Target, a gammaproteobacterial nucleotidyl transferase of the AbiEii/AbiGii toxin family: MQKFDIKEWVNQNSEHRPFRQAVHTILTAIAGTPSLQTAMIMKGGVLLALSYRSPRYTSDIDFSTATKRPDFDLDDFQRKLEASLIDAVENLGYGLDCRIQRCKMKPSHDEATTPTLQISIGYAYKDQHNAYKRLLASRAITVISLDYSLNEPVEEIDIFELEGGNIIHTYSLVEMVAEKFRALLQQEVRKRARRQDIYDLHYVLSDHPLRDDSDTKARILKRLIEKSRIRDLSVHSDSMSNPEIRNRTALEYSKMAPEIEGDLPPFDEVYAMVEAFYRSLPWEKV

Starting binder, a 63-residue minibinder: SFYEELFEQIKKRFKLSPEEKIQIQVLRKLAGDPKAFAKSLRHMLEESPRFKRLYEEMRRRRR

A model of the two together, with the target as the first chain:
């Protein structure tokens, strides 16, 4: 799969351009601060859009870090990101300002095994005076939701390149596929996230040159088992045959059609392809 | 190459954190982008005085 150049992605779609300019600004801010750049590993829909050219629209940006909750200094993180956003706004010259509106750790207590920092980053063009004043007052009209998952170690990463030798760490194919299988198999009643996962797995695996690579498949299975063990989830070669998992995944699948540029493939074909791949992992070696 | 030797010496002399293992993985992936490689290397060395000392020792010895 051929990755986007970030400017190509921004310019590709005029309807989504303000959002995409804000994403570019946020990524530039992260890449410009060494402690942020090294700790923050991008995943989710923006990764799929940028590195896999996914036609599924997204409104969130997601990161993970191995940093544990007791070692995470929220005030220091917020200060660094705020300063970096100011620099990125000036460097990119879009005339679009980006400001943190709110940061909240969920759950608020330190006993959680997988805490998530939820950040709202507002954005507005400086020449849109009402929107800009609201942005500066932390009451922005438009925001990007940024979810930053703590205590989420990864064993391998990929890279997305920005201008000037700046980079963003991203989930590799292996990490992303393993995480989406884990989420699919651990289903709670959160229907929208699960139906998007089956679509994303099908999209990424359909023509990927490493799909049939035995080393890649072994690494996917290894990561799936470890991610599942952390969450007390047992996984088996026939886990996707479970009717409850299939039925929950199918729930409201057709409602994704407005989120896709182009056609939404039929659920039965999508699920069958992804299940065949899942079964083909080297389960006998675990 | 000099950098692959550096990475092997880092692995040999030090117990690496998961984050440090990722940093080395990143540097290997940037072999085709000298500007990004140089920035990532500088960041690693600034964060890790023990790696910086080894780097400087190996640079001096190469001459």
């Amino acid at each position: 799969m051929q990755k986007f150049d970030i400017k190509e992605w921004v310019n590709q779609n005029s309807e989504h351009r303000p959002f995409r300019q804000a994403v570019h600004t946020i990524l530039t801010a992260i890449a410009g601060t060494p402690s942020l750049q090294t700790a923050m590993i991008m995943k989710g829909g923006v990764l799929l859009a940028l590195s896999y050219r996914s036609p599924r629209y997204t409104s969130d940006i997601d990161f993970s870090t191995a940093t544990k909750r007791p070692d995470f200094d929220l005030d220091d993180f917020q200060r660094k990101l705020e300063a970096s956003l100011i620099d990125a706004v000036e460097n990119l010259g879009y005339g679009l300002d980006c400001r943190i509106q709110r940061c909240k750790m969920k759950p608020s207590h330190d006993e959680a095994t997988t805490p998530t920092l939820q950040i709202s980053i507002g954005y507005a063009y400086k020449d849109q005076h009402n929107a800009y004043k609201r942005l500066l007052a932390s009451r922005a009209i438009t925001v990007i939701s940024l979810d930053y998952s703590l205590n989420e170690p990864v064993e391998e990463i990929d890279i997305f390149e920005l201008e000037g030798g700046n980079i963003i760490h991203t989930y590799s194919l292996v990490e992303m596929v393993a995480e989406k299988f884990r989420a699919l198999l651990q289903q709670e009643v959160r229907k929208r996230a699960r139906r998007q996962d089956i679509y994303d797995l099908h999209y990424v695996l359909s023509d990927h040159p490493l799909r049939d690579d035995s080393d890649t498949k072994a690494r996917i299975l290894k990561r799936l088992i470890e991610k599942s063990r952390i969450r007390d989830l047992s996984v088996h070669s026939d886990s996707m045959s479970n009717p409850e998992i299939r039925n929950r995944t199918a729930l409201e699948y057709s409602k994704m059609a407005p989120e896709i540029e182009g056609d939404l493939p039929p659920f039965d074909e999508v699920y069958a392809m992804v299940e065949a791949f899942y079964r083909s992992l080297p389960w006998e070696k675990v | 190459s000099f950098y692959e030797e550096l990475f092997e010496q880092i692995k040999k002399r030090f117990k690496l954190s998961p984050e440090e293992k990722i940093q080395i993985q990143v540097l290997r992936k940037l072999a085709g982008d000298p500007k990004a490689f140089a920035k990532s290397l500088r960041h690693m060395l600034e964060e890790s005085p023990r790696f910086k000392r080894l780097y400087e020792e190996m640079r001096r010895r190469r001459r």

The site combined a target strand surface (I157, I159, I167, H169), neighbouring loops (P153 to E156, G164 and G165) and a helical patch around P34 to A39. The binder's second helix laid I22, V26, K29 and L30 across the strands, with Q25 hydrogen bonding to the target backbone. Its third helix faced the glycine loop and target P34. All structures and binding outcomes here were computed, not measured.

Trial 1 combined K29M and A36Q, and under this variant interaction with the target was predicted to be disfavoured. Binder K29 had rested on target I159, and binder A36 on target G165. The variant could not be placed reliably, so either the lost charge or the extra bulk could have been responsible.

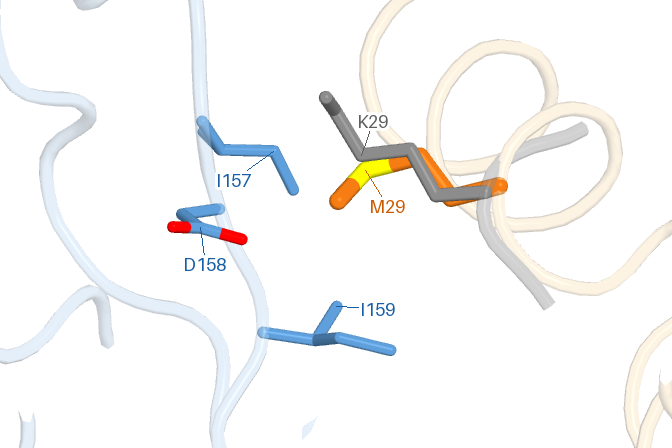
K29M beside target I157, D158 and I159, with the old side chain gray, the new one orange and target residues blue. These views use one predicted model apiece and draw its polar contacts as dashes; the text goes by what most predictions agree on, which may be fewer bonds.

In trial 2, introducing V26L and K35H lowered predicted binding sharply. Binder V26 had sat among target I157, I159 and H169, while binder K35 lay along the glycine loop. No dependable pose emerged. Leucine reaches farther than valine and may have crowded the strands, though the mutations were not separated.

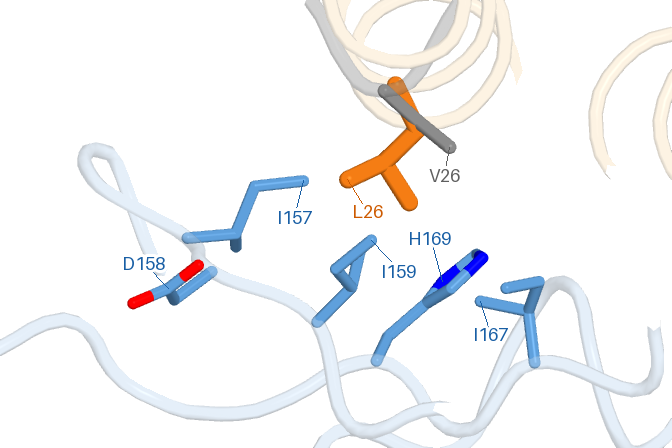
V26L with target I157, I159, I167 and H169.

With K35R in trial 3, the modelled complex stayed about as strong as before. Arginine touched target G164 and G165 just as lysine had, and binder D33 picked up a contact with target E161. One long, positive side chain apparently served as well as another. The incumbent stayed.

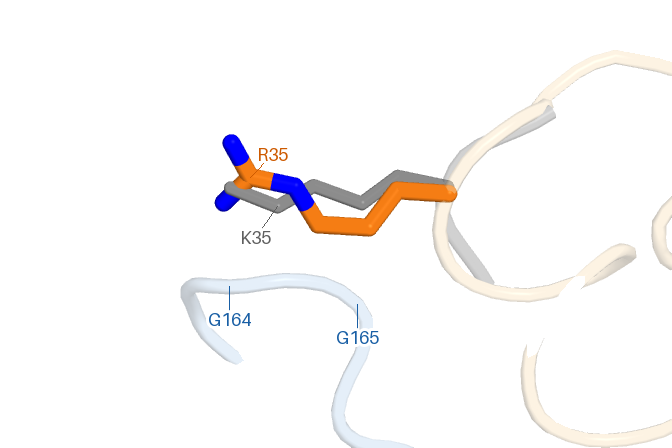
K35R next to target G164 and G165.

In trial 4's simulations, the K29Y and S40D variant bound far less favorably than the incumbent. Binder K29 had covered target I159, and binder S40 had only grazed target I167. The new arrangement was uncertain, but a rigid ring and a carboxylate near a hydrophobic surface were both plausible liabilities.

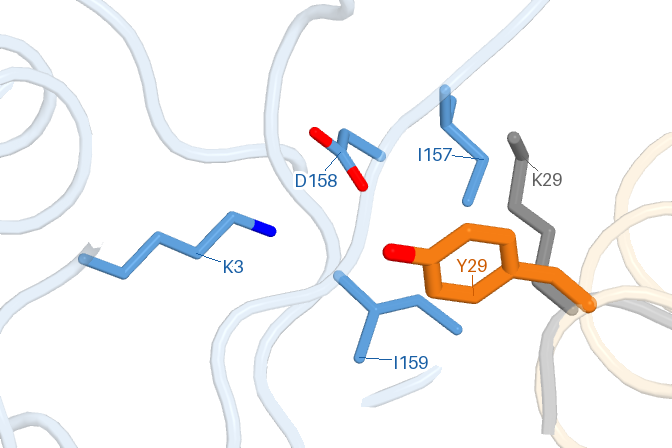
K29Y laid onto the earlier pose, with target K3, I157, D158 and I159.

Trial 5's Q25W variant was predicted to bind much less tightly than the incumbent. The binder's glutamine had hydrogen bonded to the backbone of target E155 and I157. Tryptophan gave no trustworthy pose, probably because a bulky indole cannot reproduce an amide's ability to both donate and accept hydrogen bonds.

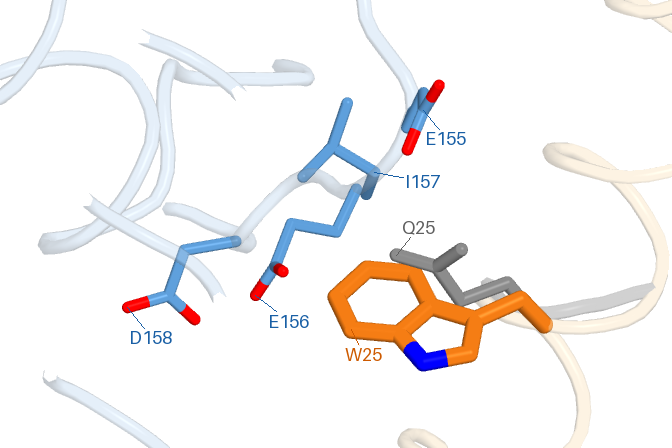
Q25W laid onto the earlier pose, with target E155 to D158.

Making A36S, in trial 6, was expected to compromise binding. The binder's alanine had pressed against target G165, and the serine variant had no well-defined placement. Glycine lets a partner approach closely, so there may have been little room or water for even a hydroxyl.

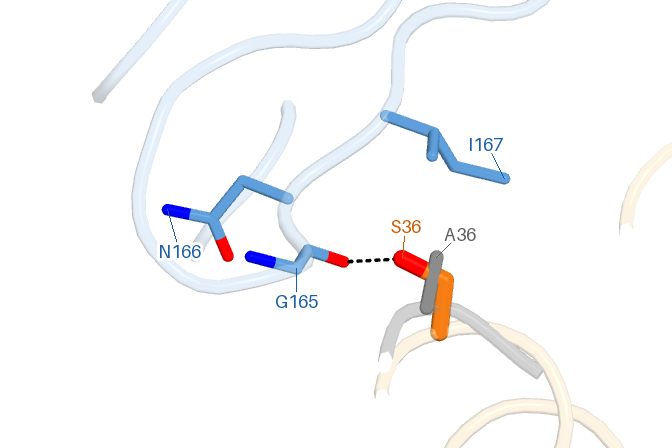
A36S near target G165, N166 and I167.

Under H43M, in trial 7, the predicted interaction was essentially unaffected. Both binder side chains leaned on target P34, suggesting that either could cover the proline ring. The starting design remained the incumbent.

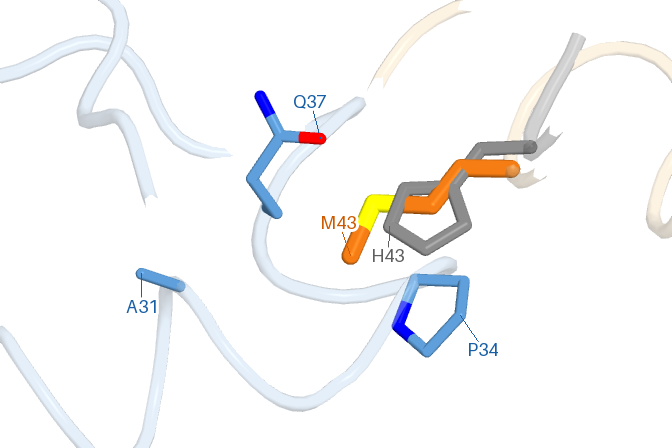
H43M with target A31, P34 and Q37.

In trial 8, introducing P18H and V26A raised predicted binding greatly. Binder P18 had made no lasting contact, whereas histidine reached target A66 and P153 and hydrogen bonded to the backbone of V154. Binder A26 kept target H169 but gave up I157 and I159, and binder L30 also left I159. Meanwhile binder E19, I22 and Q23 met target A39, H169 and T38, respectively.

My reading is that histidine added an anchor while alanine let the helix settle, although this trial could not divide the credit. Both mutations were carried forward.

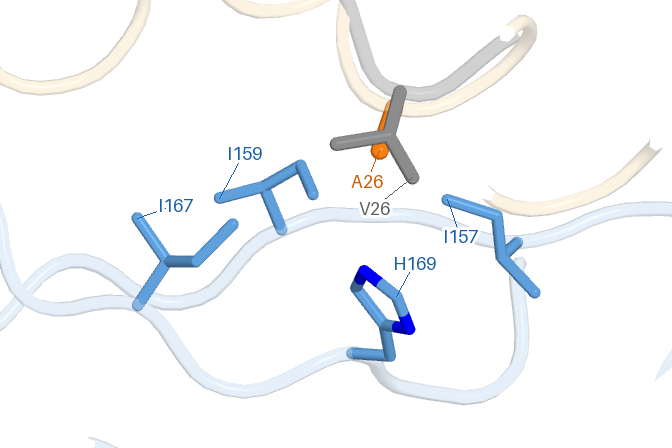
V26A facing target I157, I159, I167 and H169.

Owing to A26M in trial 9, the computed complex weakened greatly. The binder's alanine had fitted against target H169, and methionine left the pose unresolved. Even a flexible hydrophobic chain seemed too large here.

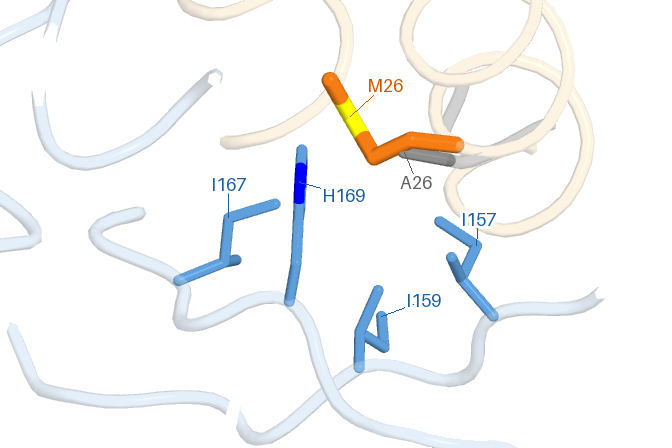
A26M among target I157, I159, I167 and H169.

In trial 10's simulations, the A26T variant bound far less favorably than the incumbent. The binder's threonine kept target H169, hydrogen bonded to it and also reached I159, yet binder E19 lost target A39. Extra local contacts did not help, perhaps because the branched side chain propped the helix away from its preferred seat.

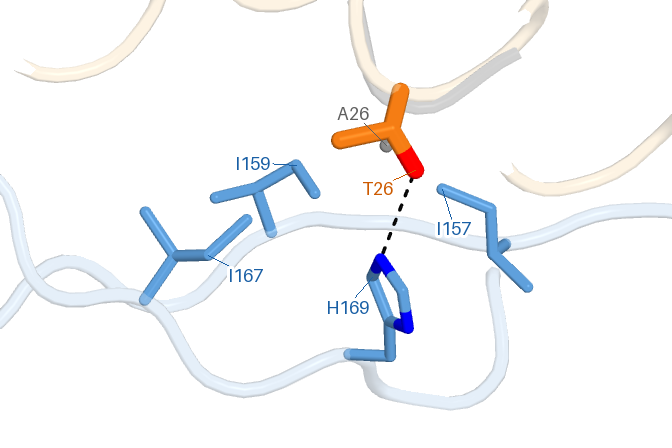
A26T with target I157, I159, I167 and H169.

Trial 11's A26L variant was modelled as binding much less tightly than the incumbent. No credible pose replaced the one in which binder A26 touched target H169. Together with methionine and threonine, this pointed to a size limit.

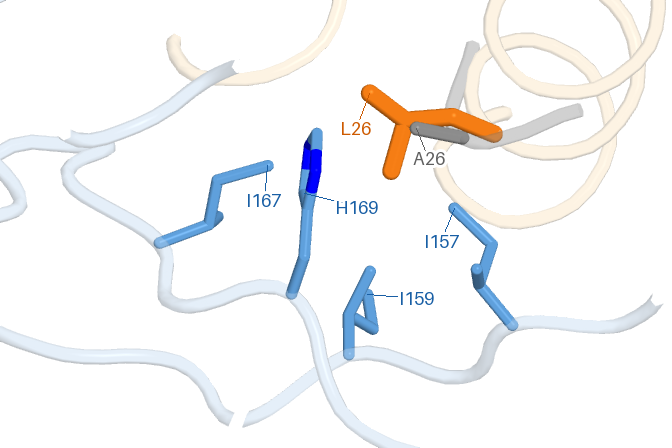
A26L beside target I157, I159, I167 and H169.

Making K39N, in trial 12, was expected to improve binding. The binder's lysine had hydrogen bonded to target N166. Asparagine instead bonded to the backbone of target G164 and G165 and nestled against G165. A short amide plausibly suited this exposed backbone better than a long, mobile lysine.

Elsewhere, binder E19 and H43 gained hydrogen bonds to target T38 and Q37, respectively, and binder L30 regained target I159. Binder I22 lost target H169, and binder K29 lost target D158. This variant became the incumbent.

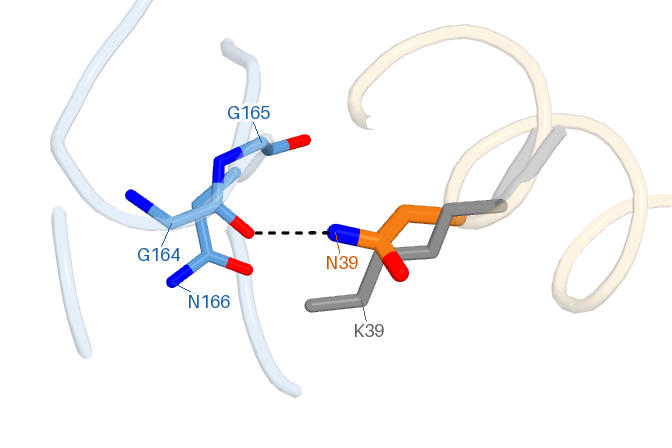
K39N at target G164, G165 and N166.

Under E19Q and E46R, in trial 13, the predicted interaction hardly changed. Binder Q19 retained the hydrogen bond to target T38 and the contacts with T38 and A39, while binder R46 touched target P34 as glutamate had. Neither contact seemed to need a negative charge. The mutations were not kept.

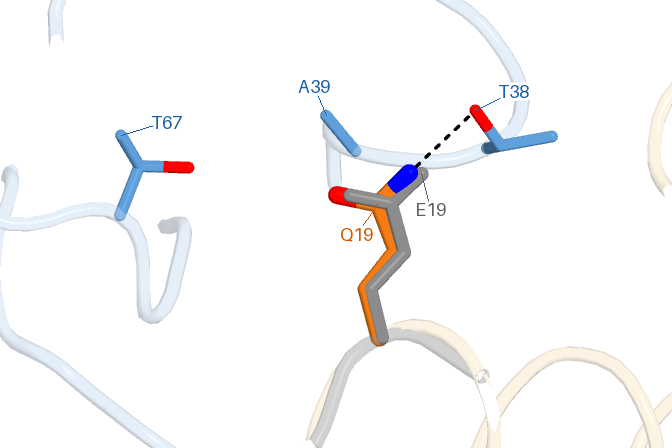
E19Q near target T38, A39 and T67.

In trial 14, introducing A26K and E46Y lowered predicted binding severely. Binder A26 had touched target H169 and binder E46 target P34, but the variant's placement was unreliable. Lysine was the likelier culprit, given the earlier substitutions at 26, though tyrosine was never tested alone.

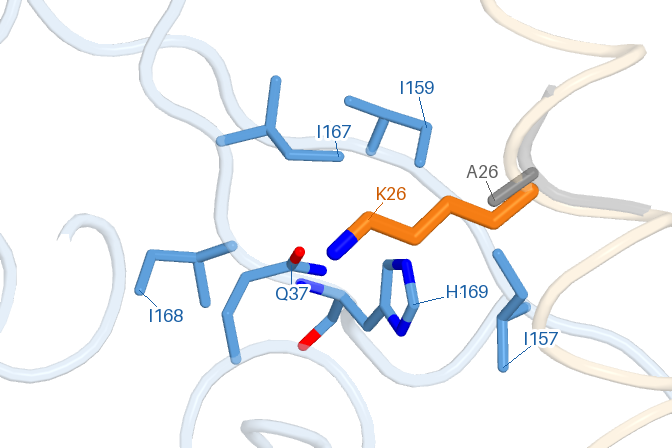
A26K laid onto the earlier pose, with target I157, I159, I167 and H169.

Owing to A26L and E47K in trial 15, the modelled complex became much weaker. Binder A26 had met target H169, and binder E47 had lain against target P34 and S35. No convincing pose resulted. Leucine alone had already been very costly, so little could be inferred about the charge reversal.

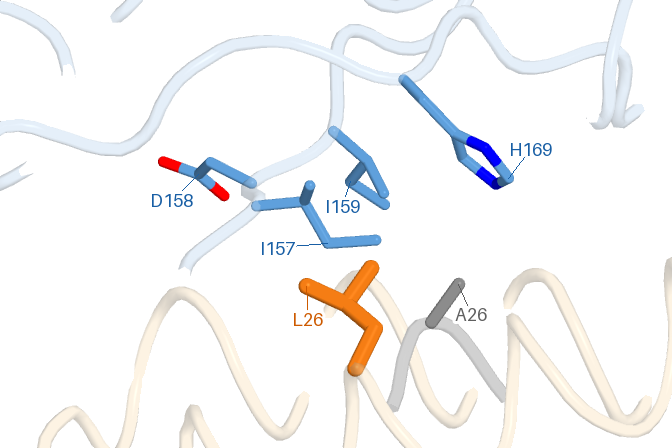
A26L with target I157, D158, I159 and H169.

In trial 16's simulations, the H18L and A36N variant bound far less favorably than the incumbent. Binder L18 kept target A66 and P153 and added E155, but could not make histidine's bond to the V154 backbone. Binder N36 stayed against target G165 and gained a bond to its backbone. Binder I22 reached target E155, while binder E19 lost target T38 and A39 entirely. The missing anchor, crowding at 36, or both may have unseated that end of the second helix.

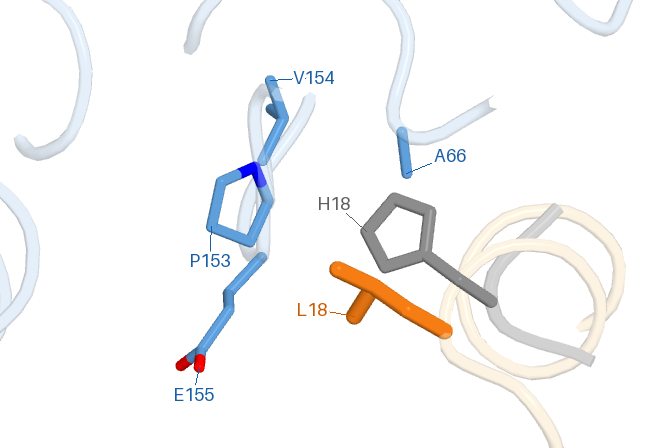
H18L beside target A66, P153, V154 and E155.

Trial 17's Q25E and K35H variant was predicted to bind much less tightly than the incumbent. Binder Q25 had bonded to the backbone of target E155 and I157 and touched E156, while binder K35 had lined the glycine loop. Neither replacement held a stable contact. The binder moved, its H18 leaving target A66 and its E19 leaving target T38. Glutamate lacks the amide donor and brings charge to an acidic stretch, which could explain this, but histidine may also have contributed.

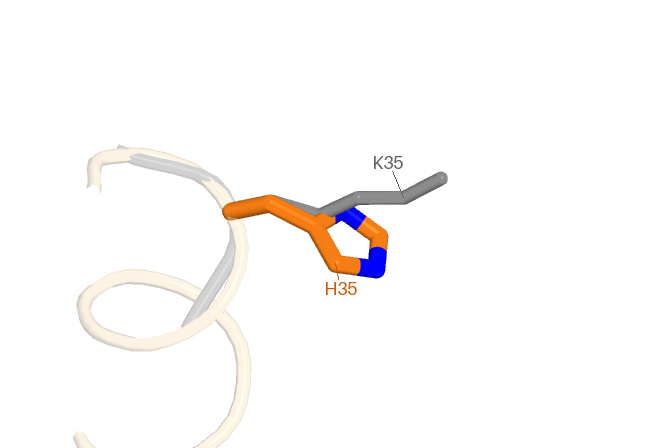
K35H with the old binder laid onto the new pose, where no target residue is close enough to be drawn.

The best design overall came from trial 12. It carried P18H, V26A and K39N, had a confidently modelled interface and was predicted to bind far better than the start.

Final binder: SFYEELFEQIKKRFKLSHEEKIQIQALRKLAGDPKAFANSLRHMLEESPRFKRLYEEMRRRRR

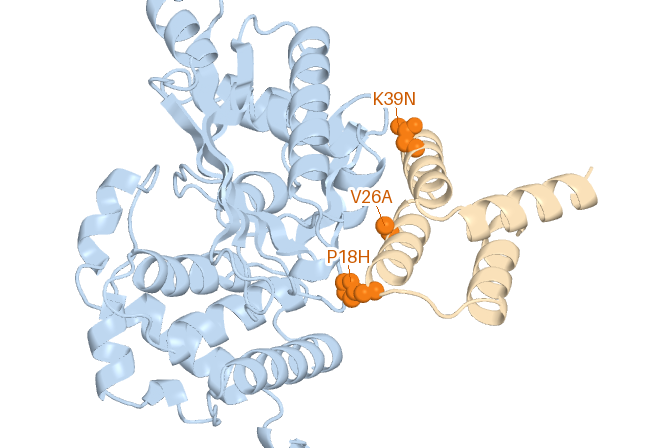
The whole final complex, with the target pale blue, the binder pale orange and side chains that differ from the start as orange spheres.

For this target, the predictions favor polar side chains that meet its backbone: binder H18 at target V154, binder Q25 at target E155 and I157, and binder N39 at the glycine loop. They favor alanine at binder 26, opposite target H169, and at binder 36, opposite target G165. Binder I22, L30 and the aliphatic part of K29 covered the target's isoleucines, although 22 and 30 were never varied.

There was latitude at binder 19 (glutamate or glutamine), 35 (lysine or arginine), 46 (glutamate or arginine) and 43 (histidine or methionine, tested before histidine bonded to target Q37). The predictions argue against enlarging 26 or 36 and against replacing the amide at 25. Leucine at 18, histidine at 35, aspartate at 40 and replacements for K29 also look risky, but appeared only in paired mutations.